Designing a nanobody against a LysM domain-containing protein

The nanobody covers a surface of beta strands on a LysM domain-containing protein from Streptosporangiaceae, where tyrosines and isoleucines lie alongside polar and positively charged side chains. The structures here are computed, so every effect on binding is a prediction, not a measurement.

Target sequence: MRTRKWALPAATMLTTALLAGFAPAAYAVPDGCTTSVNGSTAESRCTGGTGQHQVAITVLHVNPSVGYVYNIGPWVSPGQVSSASIPPGTIISIRVNKR

Starting nanobody: QVQLVESGGGMVQPGGSLRLSCAASGFPLSKYETAWVRRAPGKGPEWVSTIDPEDDSTYYADSVKGRFTISRDNAKNTLYLQMNSLKPEDTALYYCARLEEPPGGPFGVIKIYWGQGTQVTVSS

Predicted starting complex, target first:
């Protein structure tokens, strides 16, 4: 599930901010994130930032009645590895979710 | 209606470069995870690259890392794959894909929309 509604101030944060270097509020999130595949496991690693990351995988399942499936690893801090088993099938996408 | 149309394939010698385009219509690329997937002759599909819609983070299969670059132009609603240092094993039909939003749980079924593909042939 993708969320677009976190407390983002409107772009109308105001005219005085233009001169004072007003920036939109942003959560510090993991950065320097990469993915890898190790055997039947997908992994995410992030080198910096704060918050948590998790690996996310989309697979075309070997059973055509199942179709496309999604799996995720645990939420972990930067410097730790998030791991998930790759469902039986063909990888369509691997990415890193961040919060 | 969702539509994805790939272009930019062709024949090229080893070491050459190509840029693939995927023109999207019926949805904004900025809202959906998109990926490049390729199918070599006689082989099943192989994931190539993904771009995250929220922060534009990019991810690559090990076989293409350092040679290929995924990017997106939101104003043109077009996804790109810049392919450099091409090798014969990169010969394939290249598809772009739009992935539906994942389900709310740790596992679930999702839908994927595919283009028709564009052929890349790398040979001497």
């Amino acid at each position: 599930m993708r969320t677009r509604k976190w407390a983002l101030p409107a772009a109308t944060m105001l005219t005085t901010a233009l001169l004072a270097g007003f920036a939109p509020a942003a959560y510090a999130v993991p950065d320097g994130c990469t993915t890898s595949v190790n055997g039947s496991t997908a992994e995410s690693r992030c080198t910096g930032g704060t918050g948590q990351h998790q690996v996310a995988i989309t697979v075309l399942h070997v059973n055509p009645s199942v179709g496309y499936v999604y799996n995720i690893g645990p939420w972990v801090s930067p410097g730790q590895v998030s791991s998930a088993s790759i469902p039986p099938g063909t990888i369509i996408s691997i990415r890193v979710n961040k919060r | 209606q969702v539509q994805l149309v790939e272009s930019g394939g062709g024949m090229v010698q080893p070491g050459g470069s190509l840029r693939l385009s995927c023109a999207a219509s019926g949805f904004p690329l900025s809202k959906y995870e998109t990926a490049w997937v390729r199918r070599a002759p006689g082989k099943g599909p192989e994931w190539v690259s993904t771009i995250d819609p929220e922060d534009d983070s990019t991810y690559y299969a090990d076989s293409v890392k350092g040679r290929f670059t995924i990017s997106r132009d939101n104003a043109k609603n077009t996804l790109y794959l810049q392919m450099n240092s091409l090798k014969p094993e990169d010969t394939a039909l290249y598809y772009c894909a739009r992935l539906e939003e994942p389900p709310g749980g740790p596992f679930g079924v999702i839908k994927i929309y595919w283009g028709q593909g564009t052929q890349v042939t790398v040979s001497s």

Residues are numbered sequentially along each chain, not by an antibody scheme. At the start, the binder's CDR1 and CDR2 loops face target S93, R95 and K98, its framework lies against T90 to I94, and its CDR3 loop follows Y68 to I72.

What does E33→H in CDR1 do? Predicted affinity falls, and the starting design stays. The glutamate forms a hydrogen bond with target S93 and a salt bridge with R95, whereas histidine only rests against R95. CDR3 also loses contact with target T58 and a backbone hydrogen bond to I72, so the cost may be partly indirect.

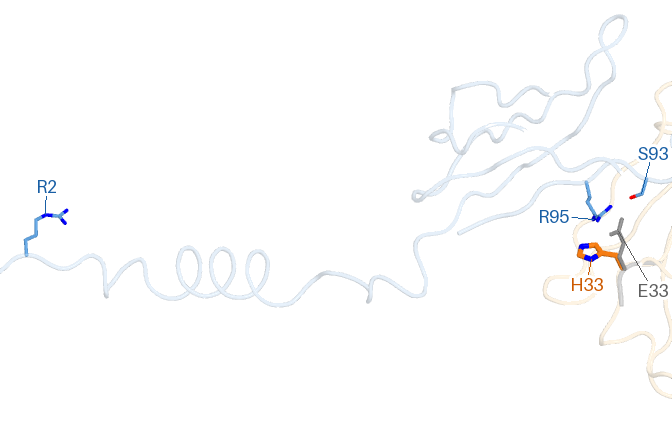
E33→H near target S93 and R95, with the old side chain in gray, the new one in orange and target residues in blue. The close-ups each come from a single predicted structure, whose polar contacts are dashed; the discussion ignores those that don't recur across predictions.

How does I110→P in CDR3 fare? This mutant is expected to be a stronger binder and becomes the best design so far. Proline has no amide hydrogen, and the backbone hydrogen bond to target Y68 disappears. Its ring, however, keeps contact with T58 and Y68 and adds V69 and Y70. Broader packing and a stiffer loop may outweigh the missing bond and the contacts lost at binder P106 and F107.

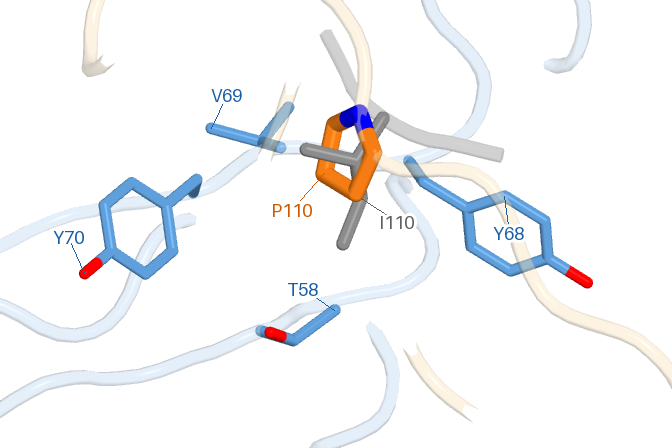
I110→P among target T58, Y68, V69 and Y70.

What follows from E54→L + D55→N in CDR2? Predicted affinity falls sharply, and the pair is dropped. Position 54 has no consistent target contact with either side chain. Binder D55 forms a salt bridge with target K98, which the neutral asparagine only grazes. The lost charge pair is the likelier cause, though the substitutions are not tested separately.

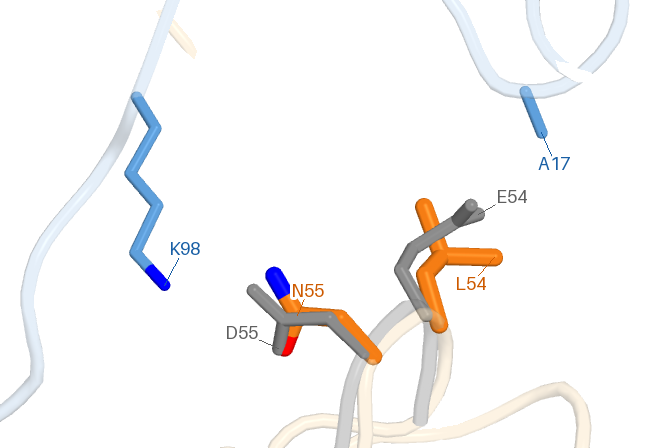
E54→L + D55→N with target A17 and K98, the old binder overlaid on the new pose.

What about D52→Q, also in CDR2? Predicted affinity is essentially unchanged, so D52 stays. In the current model the aspartate just brushes target V96. Glutamine lies against R95 and hydrogen-bonds to the V96 backbone, but binder Y59 loses its own bond to that backbone, suggesting an even trade.

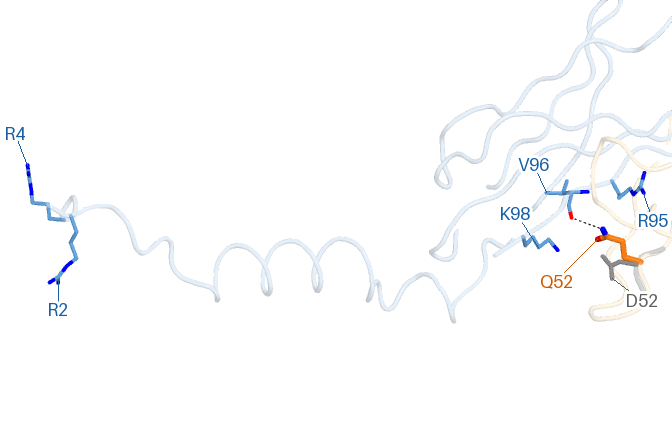
D52→Q beside target R95, V96 and K98.

How does the design respond to Y59→V + I112→F? It is expected to be a much weaker binder, and neither substitution is kept. Y59 in CDR2 spans target T35, R95 and V96, while I112 in CDR3 sits against Y68 and I92. The mutant cannot be placed reliably on the target, so its contacts are unknown. Valine may be too short, phenylalanine too bulky, or both.

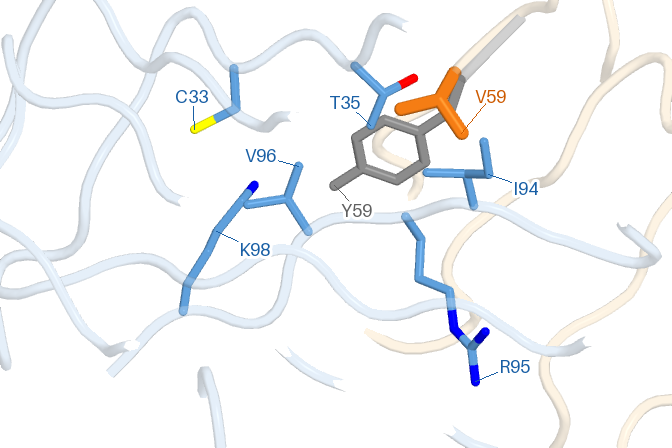
Y59→V overlaid on the earlier pose, near target T35, R95 and V96.

What happens with I112→V? Predicted affinity rises, and the valine is carried forward with P110. Shorter by one carbon, it still touches target Y68 but no longer I92, while binder L99 gains contact with S93. A smaller side chain may let its neighbors settle, though the contacts alone do not clearly explain the gain.

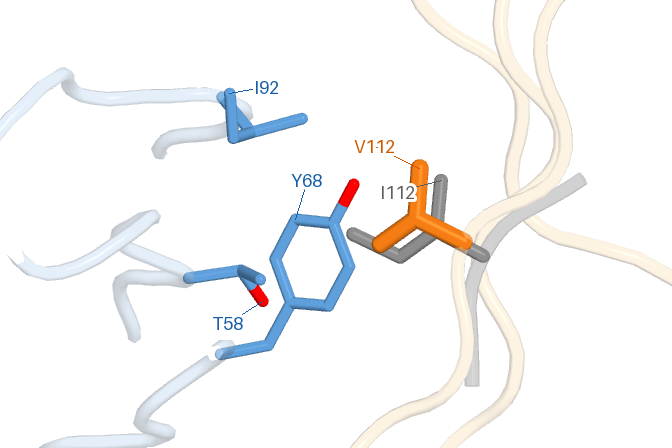
I112→V with target T58, Y68 and I92.

Where does E33→V + E54→D lead? The mutant is expected to be a stronger binder and is now the best design so far. Valine gives up the hydrogen bond to target S93 and the salt bridge to R95, but still lies against R95, as binder T50 and E101 now do too. D54 has no lasting target contact, and Y59 loses its hydrogen bond to target V96. Closer packing around the arginine may explain the gain, but neither substitution can be credited alone.

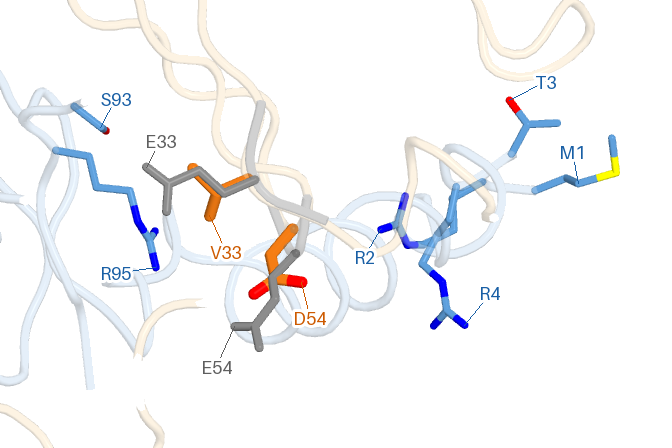
E33→V + E54→D with target S93, R95 and the N-terminal residues M1 to R4.

What is the effect of Y59→L + V109→Y? Predicted affinity falls steeply, and both are discarded. Beforehand, binder Y59 covers target T35, R95 and V96, while V109 in CDR3 only skims Y68. No dependable model of the mutant complex emerges. Removing the tyrosine's broad ring is a plausible cause, but added bulk at 109 could contribute.

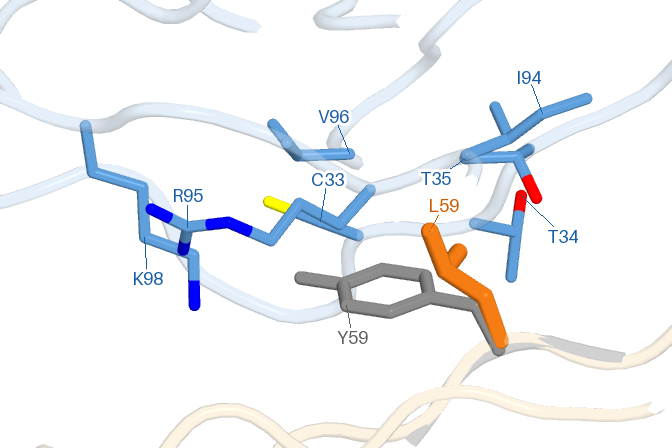
Y59→L superimposed on the earlier pose, beside target T35, R95 and V96.

How does E101→W + V112→Y in CDR3 turn out? A far weaker binder is predicted, so the pair is left behind. E101 touches target Y70 and forms a salt bridge with R95, and V112 meets Y68. The mutant's placement is uncertain. It removes a charge and adds two large rings, and either change could disturb the fit.

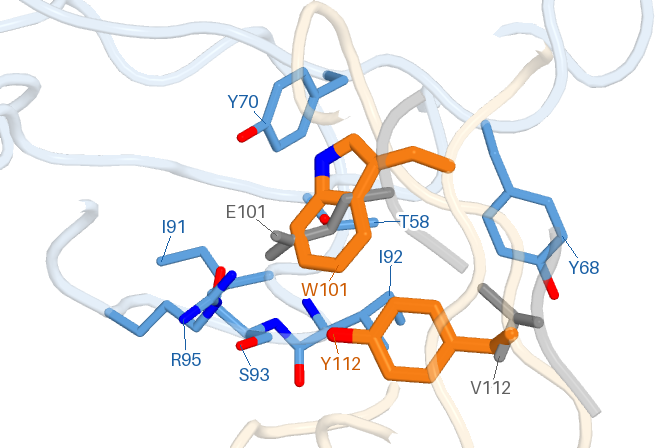
E101→W + V112→Y overlaid on the earlier pose, with target Y68, Y70, I92 and R95.

What comes of T50→Q in CDR2? Predicted affinity falls a long way, and threonine stays. T50 hydrogen-bonds to target S93 and nestles against R95, whereas the glutamine mutant has no trustworthy bound arrangement. Glutamine can form hydrogen bonds too, so its greater length is probably the difficulty.

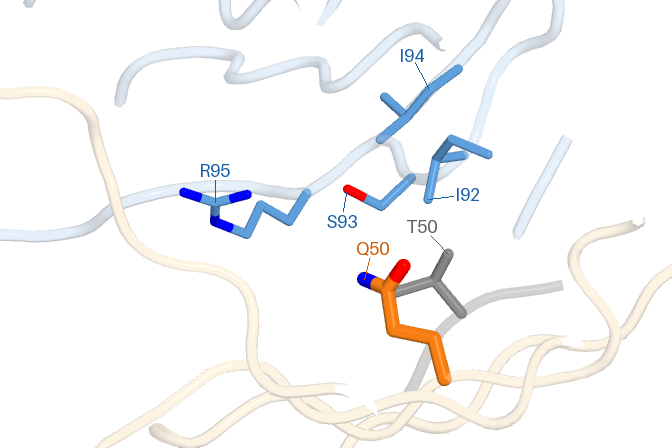
T50→Q beside target I92, S93, I94 and R95.

What does Y59→N do? The mutant is expected to be a much weaker binder and is set aside. Asparagine keeps contact with target T35 and even hydrogen-bonds to it, but no longer reaches R95 or V96. This single substitution suggests that the reach of the tyrosine ring matters, which also fits the mutants carrying valine or leucine here.

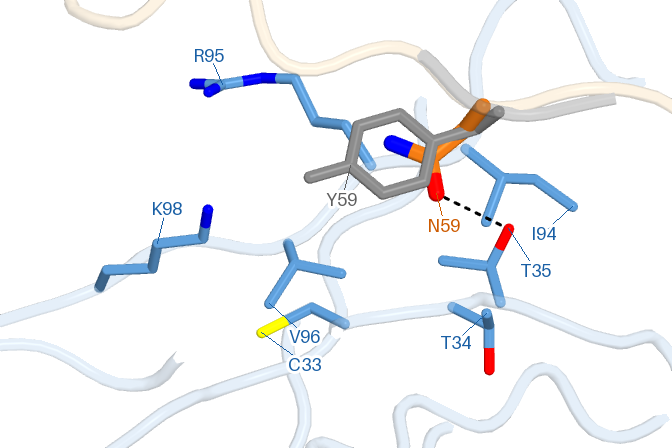
Y59→N near target T35, R95 and V96.

How does E101→Y + P106→W in CDR3 compare with the best design so far? Predicted affinity falls, and neither is adopted. Tyrosine keeps contact with target Y70 and hydrogen-bonds to T58, but the R95 salt bridge is gone. Tryptophan loses the proline's contact with I72 and hardly meets Y70. Binder P102 and P110 also come away from Y70, suggesting a loosened loop.

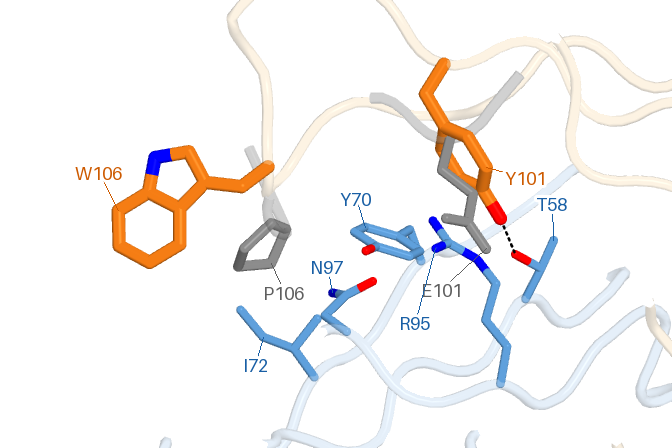
E101→Y + P106→W with target T58, Y70, I72 and R95.

What happens with L99→Y at the base of CDR3? Predicted affinity falls heavily, so leucine remains. It fits against target T58 and I92, while the tyrosine mutant cannot be positioned with confidence. A larger, rigid ring with a polar tip may not suit that space.

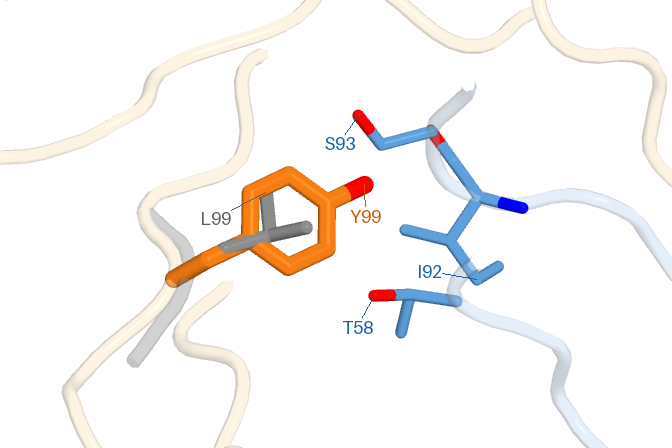
L99→Y laid over the earlier pose, near target T58, I92 and S93.

What results from D52→E + D55→M? A much weaker binder is expected, and both aspartates stay. In the best design so far, D52 forms a salt bridge with target R95, and D55 with K98. Glutamate preserves the first, but methionine loses the second and merely brushes target V29. As with D55→N, this points to the K98 pairing without isolating it.

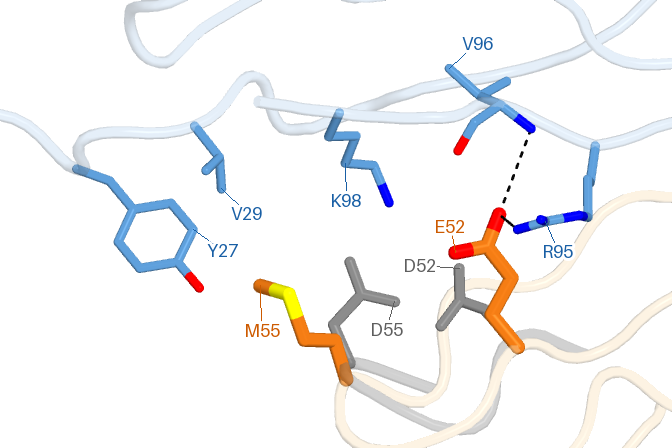
D52→E + D55→M with target V29, R95 and K98.

How does T50→Q + P110→V fare? Predicted affinity falls greatly, and the pair is rejected. T50 normally engages target S93 and R95, and P110 covers T58 and Y68 to Y70, but the mutant's model is too uncertain to show new contacts. Since T50→Q alone causes a large predicted loss, little can be learned about the valine.

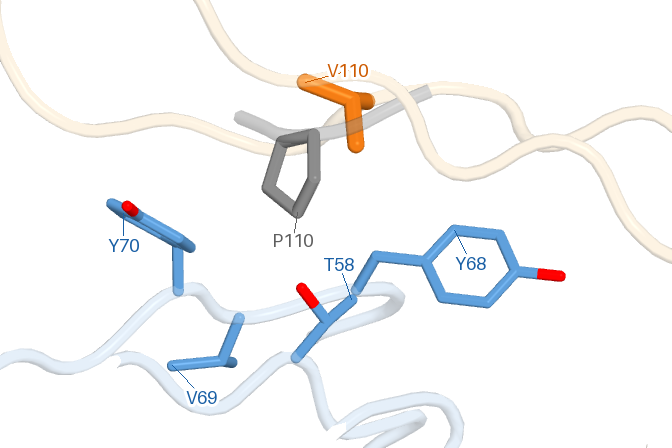
P110→V overlaid on the earlier pose, among target T58, Y68, V69 and Y70.

And what of P110→Y? This mutant is expected to be a far weaker binder, so proline is retained. Its compact ring meets target T58, Y68, V69 and Y70, whereas tyrosine yields no reliable complex. Tyrosine may crowd this patch while also removing proline's restraint on the backbone.

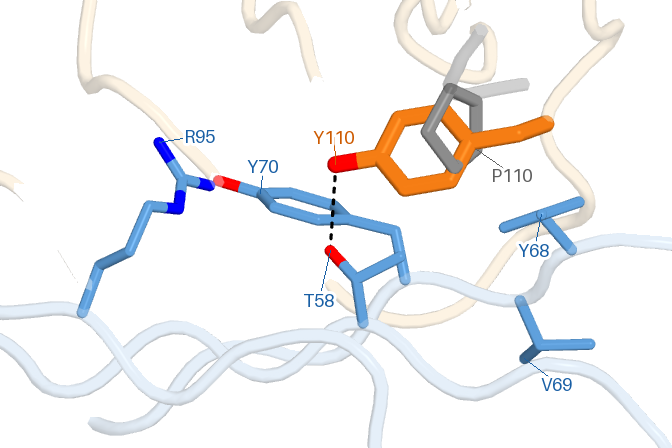
P110→Y beside target T58, Y68, V69 and Y70.

What does T50→F bring? Predicted affinity falls sharply, and T50 is kept. Phenylalanine has no hydroxyl to replace the threonine's bond to target S93, and its model gives no credible placement. Together with the glutamine result, this suggests little room for a larger side chain, polar or not.

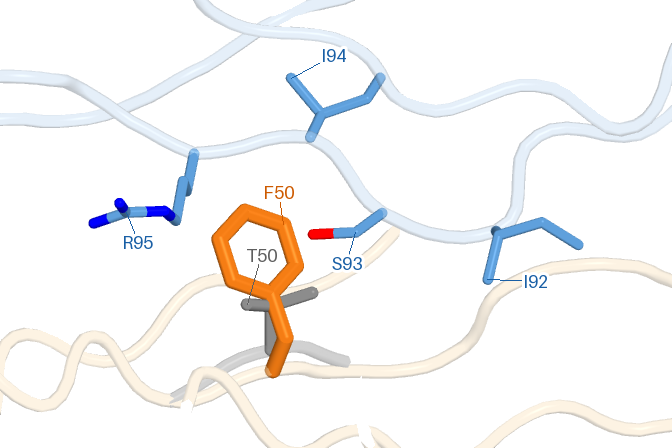
T50→F superimposed on the earlier pose, along target I92 to R95.

How does E101→Y behave by itself? A much weaker binder is predicted, and glutamate stays. Where E101 engages target Y70 and R95, tyrosine makes no sustained contact. The binder shifts, with V33 and T50 leaving R95 and P102 leaving Y70, so the salt bridge may help hold it in place. The contacts do not establish why the predicted loss is milder alongside P106→W.

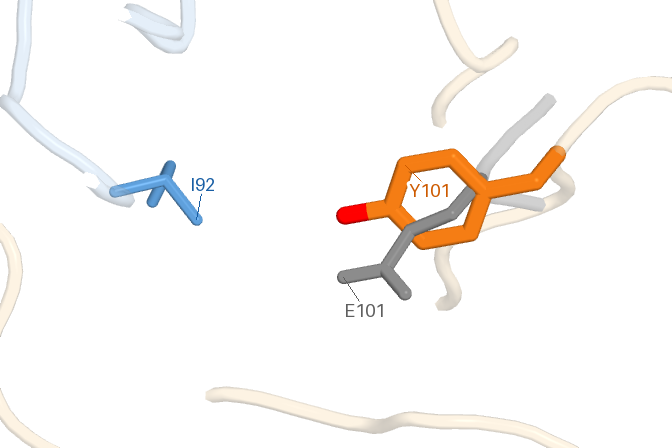
E101→Y with target I92, the old binder overlaid on the new pose.

The best design overall carries E33→V + E54→D + I110→P + V at position 112 (I112→V). It is expected to be a far stronger binder than the starting nanobody, and its interface is modeled with confidence.

Final nanobody: QVQLVESGGGMVQPGGSLRLSCAASGFPLSKYVTAWVRRAPGKGPEWVSTIDPDDDSTYYADSVKGRFTISRDNAKNTLYLQMNSLKPEDTALYYCARLEEPPGGPFGVPKVYWGQGTQVTVSS

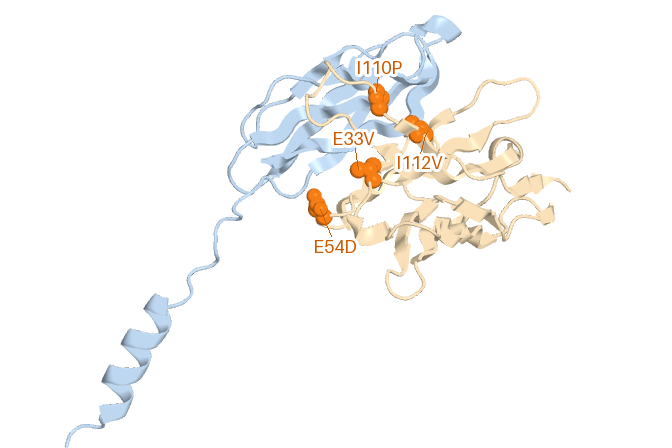
The whole final complex, with the target in pale blue, the binder in pale orange and side chains that differ from the start as orange spheres.

The predictions favor a binder that meets this target's positive charges with acidic side chains: D52 and E101 for target R95, and D55 for K98. They also favor close packing around R95, supplied by valine at 33, a broad tyrosine ring at 59, and a small threonine at 50 that hydrogen-bonds to target S93.

Against the patch formed by target T58, Y68 to Y70 and I92, the models prefer nonaromatic, hydrophobic side chains: leucine at 99, proline at 110 and valine at 112. Framework V37, P45, W47 and W114 cover target T90 to I94, though no mutant tests them. The predictions argue against enlarging position 50, placing tyrosine at 99, 101 or 110, or shortening Y59. With less certainty, because those changes come only in pairs, they also disfavor neutralizing D55 or putting an aromatic ring at 112.